The binder covers a groove on kistomin, a snake venom metalloproteinase from Calloselasma rhodostoma. This surface is formed by an exposed strand edge, a histidine-bearing helix and the loops around them.

Target sequence: QQQESPQAKVYLVIVADKSMVDKHNGNIKKIEEQGHQMVNTMNECYRPMGIIIIMAGIECWTTNDFFEVKSSAKETLYSFAKWRVEDLSKRKPHNDAQFLTNKDFDGNTVGLAFVGGICNEKYCAGVVQDHTKVPLLMAITMGHEIGHNLGMEHDEANCKCKACVMAPEVNNNPTKKFSDCSRNYYQKFLKDRKPECLFKKP

Starting minibinder, 69 residues: GADKYRRPNYRFRMRREGGRPILIIIFYDDDGDEPLKRYELDIDPEDVKGLSEVELEEFMIRKTLEFMQ

In silico complex, binder last:
């Protein structure tokens, strides 16, 4: 009858820093629960795109951070990406890693990621601030950064969706879907970059 | 490259003054660096009685959006 296209798979490791562990008074099970809940919610947005997020792991830094977590989201992103190459990539199979921190990034920033970085050894990463207790909003925040890794740019006015996942600003009344713009960016990314790691195990 | 993902230029929190809940809303400049205006709204204790942490944050979001109308 109908033939399905191969489903893209993002094998995600979430890395929660010491500030997250401290926020929960050492109770890493709370962080693990949050991570699983975020993946479930992200998949409501991602499945219609032909993408599934698979939790490959949750790592919590219970004693010390492996690098200095700075208020500059950009500096933190590069430090995380470097650490990922030097450490995580050697011991946990994954094709995307997202850093989750309680650090308050400068200038209202709550996330930053390399655009089109998935399947690139150096750049399959994003950083996310745990900026709200509302689980839907946190899932959308991490989903937004993974969307960047998948080649998506921010939505623009002509995308006809003010509160979709790739909106450039957090919307406190969000829509759990990607815009047509996001879909077009992702399809172009697939065509141009041919990110084969999405279609095989890491 | 990707631009930063930003939250709106306001913050909110609940303060209790003698048991009375007060919603504080602070608006910042476009860069999110400087507080420009601060508002304090008295909240009916019955409206927040028994709320979980998540429910309270959702309540504060709703009240802040109503205030901004």
């Amino acid at each position: 009858q109908q033939q399905e296209s191969p489903q893209a798979k993002v094998y995600l490791v979430i890395v929660a820093d010491k500030s997250m562990v401290d926020k929960h008074n050492g109770n890493i099970k709370k962080i693990e629960e949050q991570g699983h809940q975020m993946v479930n919610t992200m998949n409501e947005c991602y499945r219609p795109m032909g993408i599934i997020i698979i939790m490959a792991g949750i790592e919590c830094w219970t004693t010390n951070d492996f690098f200095e977590v700075k208020s500059s989201a950009k500096e933190t992103l590069y430090s995380f990406a470097k650490w990922r190459v030097e450490d995580l990539s050697k011991r946990k199979p994954h094709n995307d890693a997202q850093f989750l921190t309680n650090k308050d990034f400068d200038g209202n920033t709550v996330g930053l990621a390399f655009v089109g970085g998935i399947c690139n050894e150096k750049y399959c990463a994003g950083v996310v601030q745990d900026h709200t207790k509302v689980p839907l909003l946190m899932a959308i925040t991490m989903g937004h950064e993974i969307g960047h890794n998948l080649g998506m740019e921010h939505d623009e006015a002509n995308c006809k969706c003010k509160a979709c996942v790739m909106a450039p600003e957090v919307n406190n009344n969000p829509t759990k879907k990607f815009s047509d713009c996001s879909r077009n960016y992702y399809q172009k990314f697939l065509k141009d970059r041919k990110p084969e790691c999405l279609f095989k195990k890491p | 490259g990707a631009d930063k993902y930003r939250r709106p230029n306001y913050r909110f929190r609940m303060r209790r003054e003698g048991g009375r809940p007060i919603l504080i809303i602070i608006f910042y400049d476009d860069d999110g660096d400087e507080p420009l205006k601060r508002y304090e709204l008295d909240i009916d204790p019955e409206d927040v009685k028994g709320l979980s942490e998540v429910e309270l944050e959702e309540f504060m979001i709703r009240k802040t959006l109503e205030f901004m109308q």

At the start, the binder's first strand pairs with target V110 and G111, the loop after it meets target D104 and N108, and its helix lies against target T132 to P135. All structures here are computed, as is each verdict on whether a change helps, harms or preserves binding; nothing is measured. Each trial is built on and compared with the reference, the best design so far.

## Trial 1: G32

What happens when G32→L puts a side chain on a binder loop?

Prediction: The change is expected to weaken binding and is dropped. Leucine rests against target N108, which glycine only grazes, but binder R7 loses its salt bridge to target D104. Added bulk, or the loss of glycine's flexibility, may disturb this polar patch.

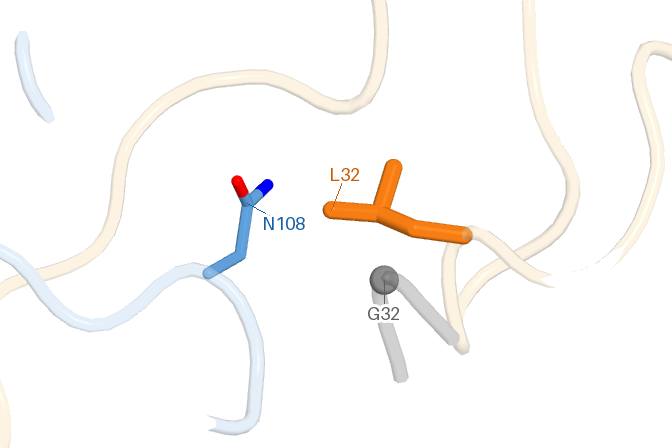
G32→L beside target N108, with the old residue in gray, the new side chain in orange and the target in blue. Throughout, dashed lines are the polar contacts of just the one model drawn; the description keeps to bonds found in a majority of the models.

## Trial 2: D3 and R6

How does the binder fare with D3→N and R6→F in its first strand?

Prediction: It is a far poorer predicted binder, and the reference stays. In the reference, D3 contacts target H154, while R6 lies against target N108 and pairs its backbone with V170. The variant cannot be placed reliably, so its contacts cannot show which change is responsible.

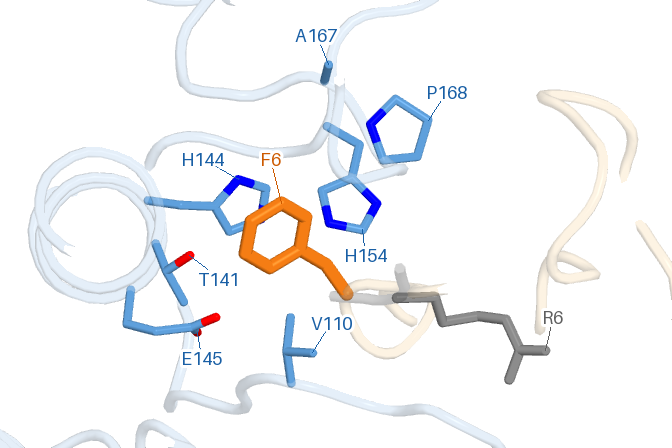
R6→F with target V110, T141, H144, E145, H154, A167 and P168.

## Trial 3: A2 and R11

What follows from A2→Y in the binder's first strand and R11→T in its second?

Prediction: The pair is strongly disfavored by the calculation and is discarded. Beforehand, A2 skims target L112, A113 and V115, and R11 hydrogen-bonds to target N108. Afterward, no dependable binding arrangement emerges. Tyrosine may crowd the groove, or threonine may lack arginine's reach.

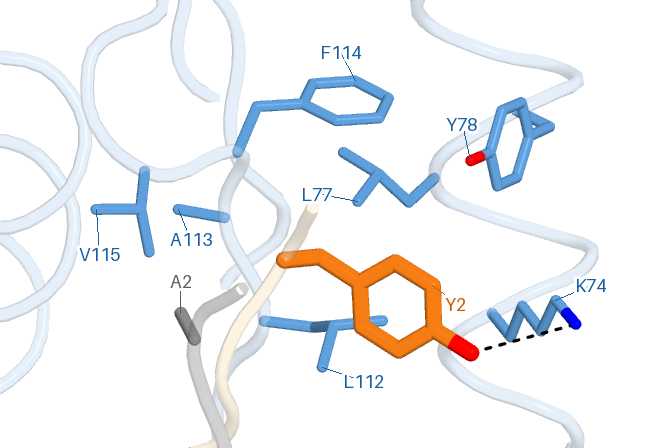
A2→Y with target K74, L77, Y78 and L112 to V115.

## Trial 4: R7 and G32

What do the aromatic changes R7→W and G32→H do in the binder's loops?

Prediction: They are predicted to impair binding severely, and neither is kept. R7 normally forms a salt bridge with target D104 and contacts N108, V110 and V170, while G32 sits near target N108. The variant's position is uncertain. Tryptophan cannot supply the charge that pairs with D104, although histidine may also contribute to the loss.

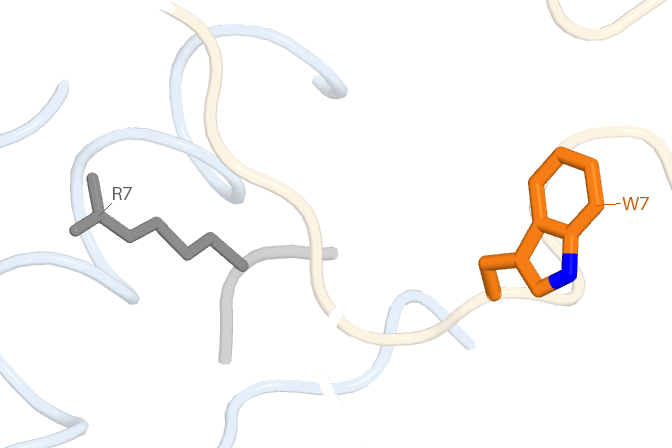
R7→W, with the old binder laid onto the new pose.

## Trial 5: E17 and E53

Does shortening two binder acids, through E17→D and E53→D, matter?

Prediction: The pair is predicted to be tolerated, without displacing the reference. Position 17, in the second strand, makes no lasting target contact in either form. On the helix, D53 only brushes target K133, against which E53 rests, suggesting that close contact there is dispensable.

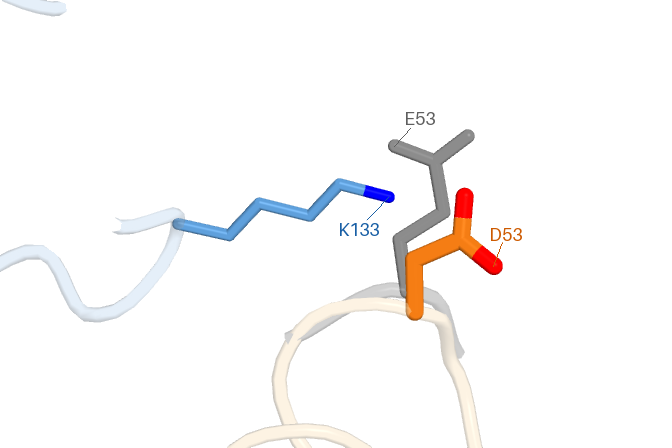
E53→D beside target K133.

## Trial 6: D3 and L65

What is the effect of D3→E in the binder's first strand with L65→M in its helix?

Prediction: Binding is predicted to strengthen, and both changes enter the reference. D3 simply lies against target H154. E3 also hydrogen-bonds to it, reaches target H148 and pairs its backbone with A113. Elsewhere, binder R7 gains a hydrogen bond to target Q129, and binder R11 a salt bridge to target D104.

Position 65 stays at the fringe of the interface. Glutamate's longer reach is therefore the likelier explanation, though neither change is tested alone.

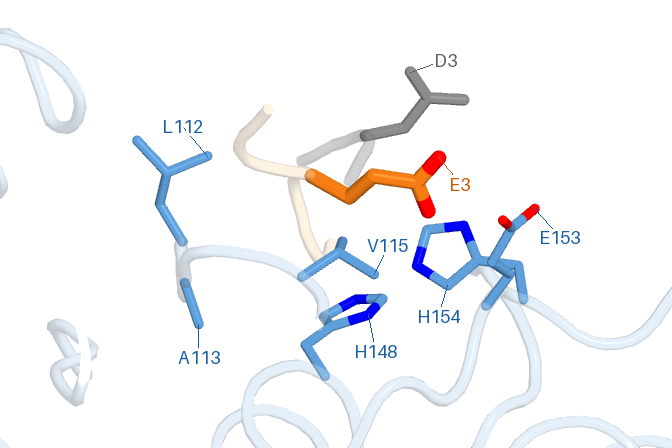
D3→E with target L112, A113, V115, H148, E153 and H154.

## Trial 7: R6

How does the binder's first strand respond to R6→S?

Prediction: Computed binding is about the same, so R6 stays. Serine keeps both the contact with target N108 and the backbone pairing with V170, while contacts elsewhere shift in both directions. This position appears to work largely through its backbone, though the earlier pair containing R6→F cautions against assuming that any side chain fits.

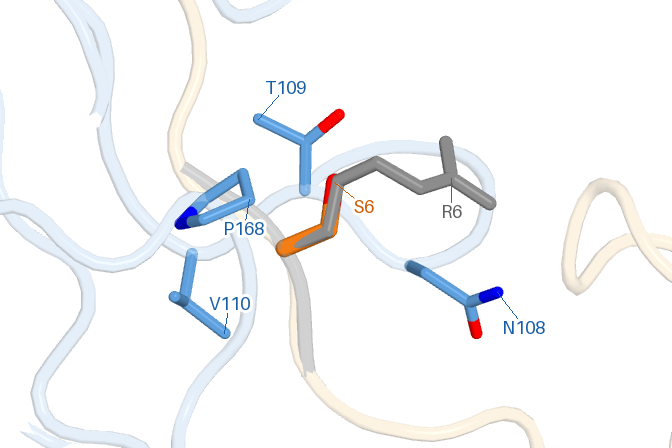
R6→S with target N108, T109, V110 and P168.

## Trial 8: E58

What comes of removing a charge from the binder's helix with E58→L?

Prediction: The change is predicted to be advantageous and is carried forward. Both side chains contact target V134, and with leucine, binder V54 also settles against target P135. A nonpolar side chain probably suits this valine and proline patch better than a carboxylate, which is costly to shield from water.

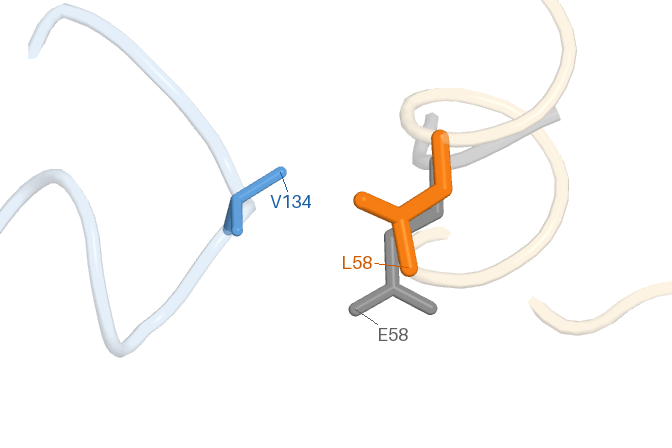
E58→L beside target V134.

## Trial 9: D29 and D30

Do the neighboring binder loop changes D29→N and D30→E make a difference?

Prediction: Modelled binding holds level, and neither is adopted. Position 29 has no persistent target contact before or after. Position 30 hydrogen-bonds to target N108 through its backbone, which either acid can provide.

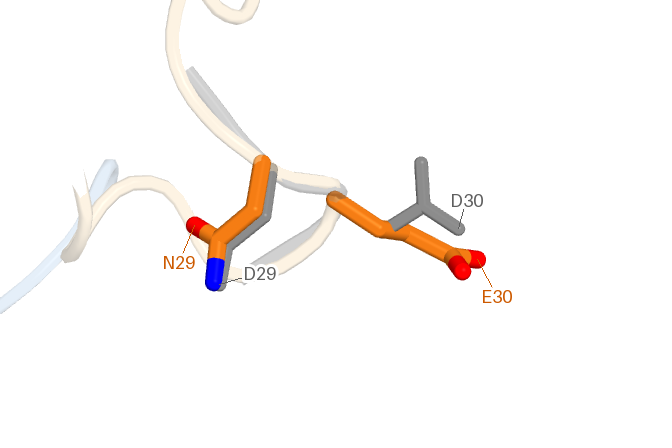
D29→N and D30→E in the binder.

## Trial 10: I26 and D29

What if D29→N is combined with I26→T in the binder's third strand?

Prediction: This is a slightly better predicted binder, and it becomes the reference. Neither position steadily touches the target in either form. The contacts do not explain the small gain, and neither change can take sole credit.

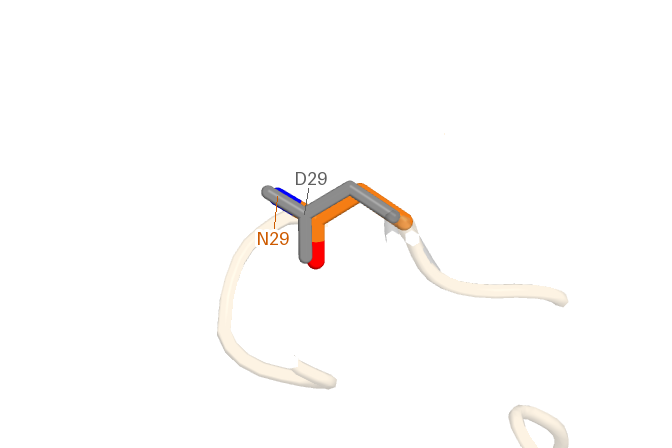
D29→N in the binder.

## Trial 11: R6

How does R6→S behave in the updated binder?

Prediction: Again it is predicted to be tolerated, and the reference is unchanged. Serine preserves the backbone pairing with target V170 and adds a hydrogen bond to N108, but gives up arginine's contact with E169. Binder R7 also loses its bond to target Q129, and binder E53 its salt bridge to target K133, at little apparent net cost.

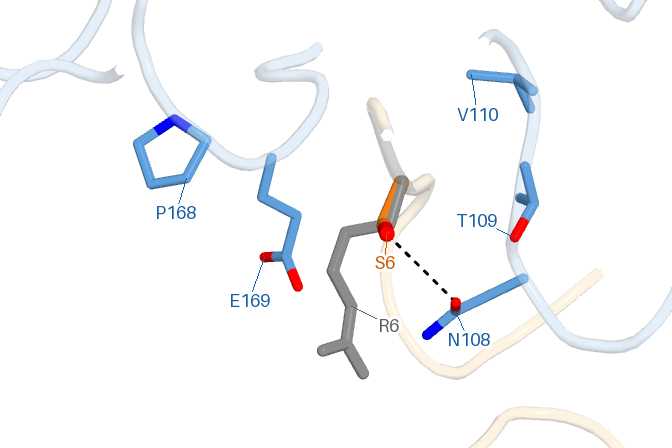
R6→S with target N108, T109, V110, P168 and E169.

## Trial 12: E3 and D30

What results from E3→D in the binder's first strand together with D30→E in its loop?

Prediction: The combination is predicted to be damaging and is set aside. E3 pairs its backbone with target A113 and contacts V115 and H148. D3 loses these, resting against target H154 with its negative charge close to target E153. Binder E30 also loses the backbone bond that D30 makes to target N108.

Since D30→E is tolerated in an earlier pair, the shorter acid at position 3 is the likelier cause.

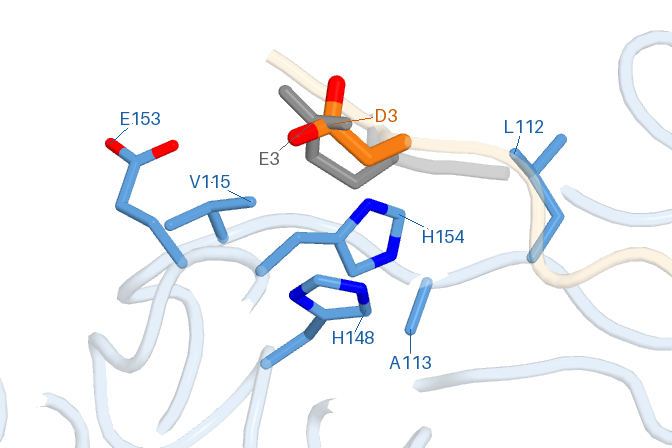
E3→D with target L112, A113, V115, H148, E153 and H154.

## Trial 13: A2 and R7

How do A2→F and R7→W, at either end of the binder's first strand, affect it?

Prediction: They are expected to weaken binding greatly, and both are dropped. In the reference, A2 fits against target L112 and F114, and R7 bonds to target D104, N108 and Q129. No trustworthy placement is found for the variant. Aromatic residues at both positions also feature in earlier disfavored pairs, so either could be responsible.

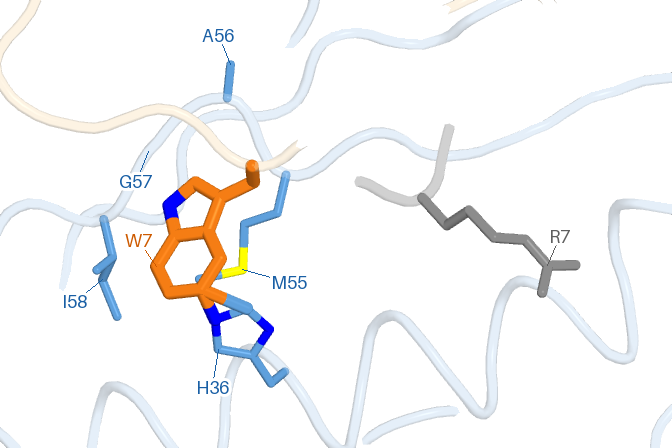
R7→W with target H36 and M55 to I58, the old binder laid onto the new pose.

## Trial 14: Y5

What happens when Y5→V removes the ring from the middle of the binder's first strand?

Prediction: Binding is predicted to be roughly unchanged, and Y5 remains. Valine retains the backbone bonds to target V110 and G111 and the contact with H144, but no longer contacts T141, P168, E169 or V170. Binder K4 gains a hydrogen bond to target T109, and binder R6 a backbone bond to target P168. These gains, along with valine's preference for strands, may offset the missing ring.

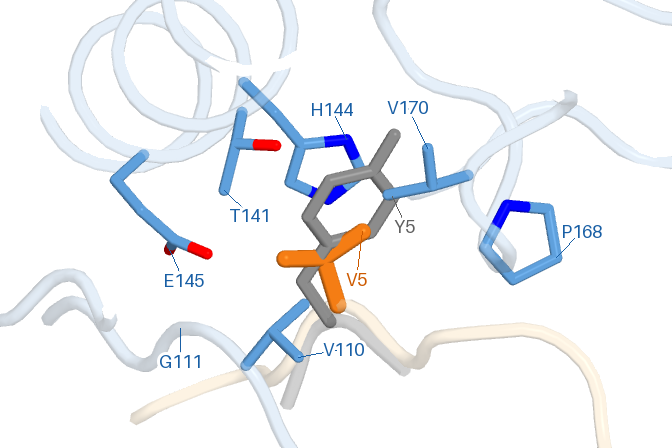
Y5→V with target V110, G111, T141, H144, E145, P168 and V170.

## Trial 15: D30 and M68

What does the loop change D30→E do alongside M68→L near the end of the binder's helix?

Prediction: The calculation favors neither version, so the reference stands. E30 keeps the backbone bond to target N108, and neither residue at 68 engages the target steadily. A salt bridge appears between binder R6 and target E169, while the hydrogen bond from binder Y10 to target N172 disappears.

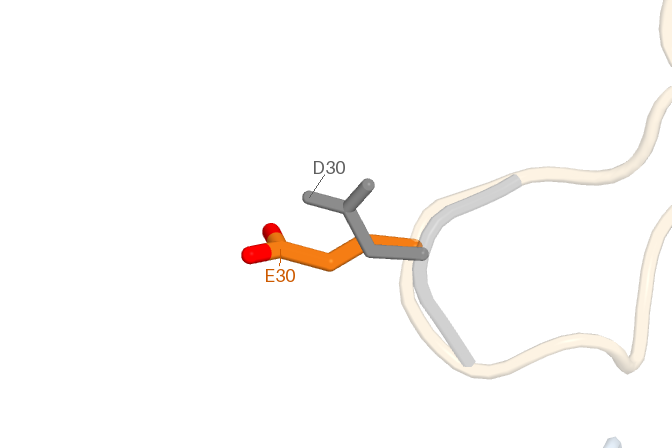
D30→E in the binder.

## Trial 16: R7 and E57

How does the binder fare when R7→L in its loop and E57→Q in its helix each remove a charge?

Prediction: It is a much poorer predicted binder, and neither change is kept. L7 retains the backbone bond to target N108 and contacts V110, H131 and V170, but loses arginine's bonds to D104 and Q129. Binder R11 loses its salt bridge to target D104 as well. Q57 touches only target V134, without E57's hydrogen bonds to T132 and the K133 backbone.

Nonpolar contact seems a poor substitute for these polar networks, but their separate contributions are unknown.

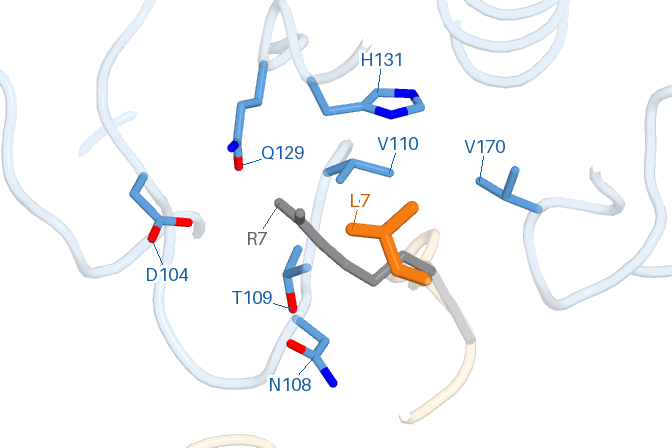
R7→L with target D104, N108, T109, V110, Q129, H131 and V170.

## Trial 17: M65

Does M65→T in the binder's helix alter the outcome?

Prediction: The change is predicted to be neutral, and M65 stays. Methionine only grazes target N172 and N173, and threonine makes no lasting contact, consistent with a peripheral position that contributes little.

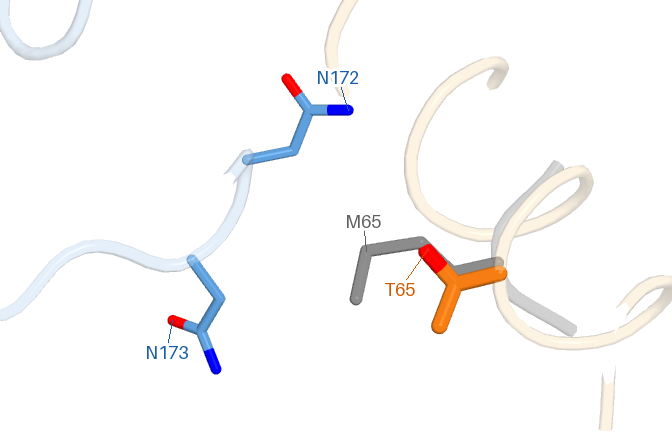
M65→T with target N172 and N173.

## The resulting design

The best design carries D3→E, I26→T, D29→N, E58→L and L65→M. It is a far better predicted binder than the starting design, and its interface is modelled with confidence.

Final sequence: GAEKYRRPNYRFRMRREGGRPILIITFYNDDGDEPLKRYELDIDPEDVKGLSEVELELFMIRKTMEFMQ

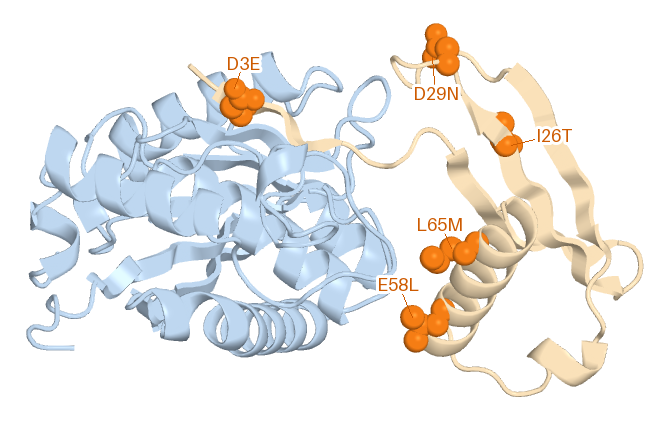
The whole final complex, with the target in pale blue, the binder in pale orange and the side chains that differ from the start as orange spheres.

## What does this target want from a binder?

The predictions favor an extended segment, binder positions 1 to 7, whose backbone pairs with target V115, A113, G111, V110, V170 and N108. At position 3 they appear to prefer glutamate, which reaches target H148, to aspartate, which can sit near the like charge of target E153. Valine at 5 and serine at 6 are each tolerated, with backbone pairing preserved.

Beside the groove, the favored designs keep arginines at binder positions 7 and 11 facing target D104, and glutamate at 57 bonding to target T132 and K133. The evidence for these comes from contacts and paired changes. The clearest single gain is nonpolar leucine at 58 against target V134. Binder positions 17, 53, 65 and 68 accept the substitutions tried.

The calculations disfavor leucine in place of binder G32, removing the charges at 7 and 57 together, and every tested pair that puts an aromatic residue at 2, 6 or 7.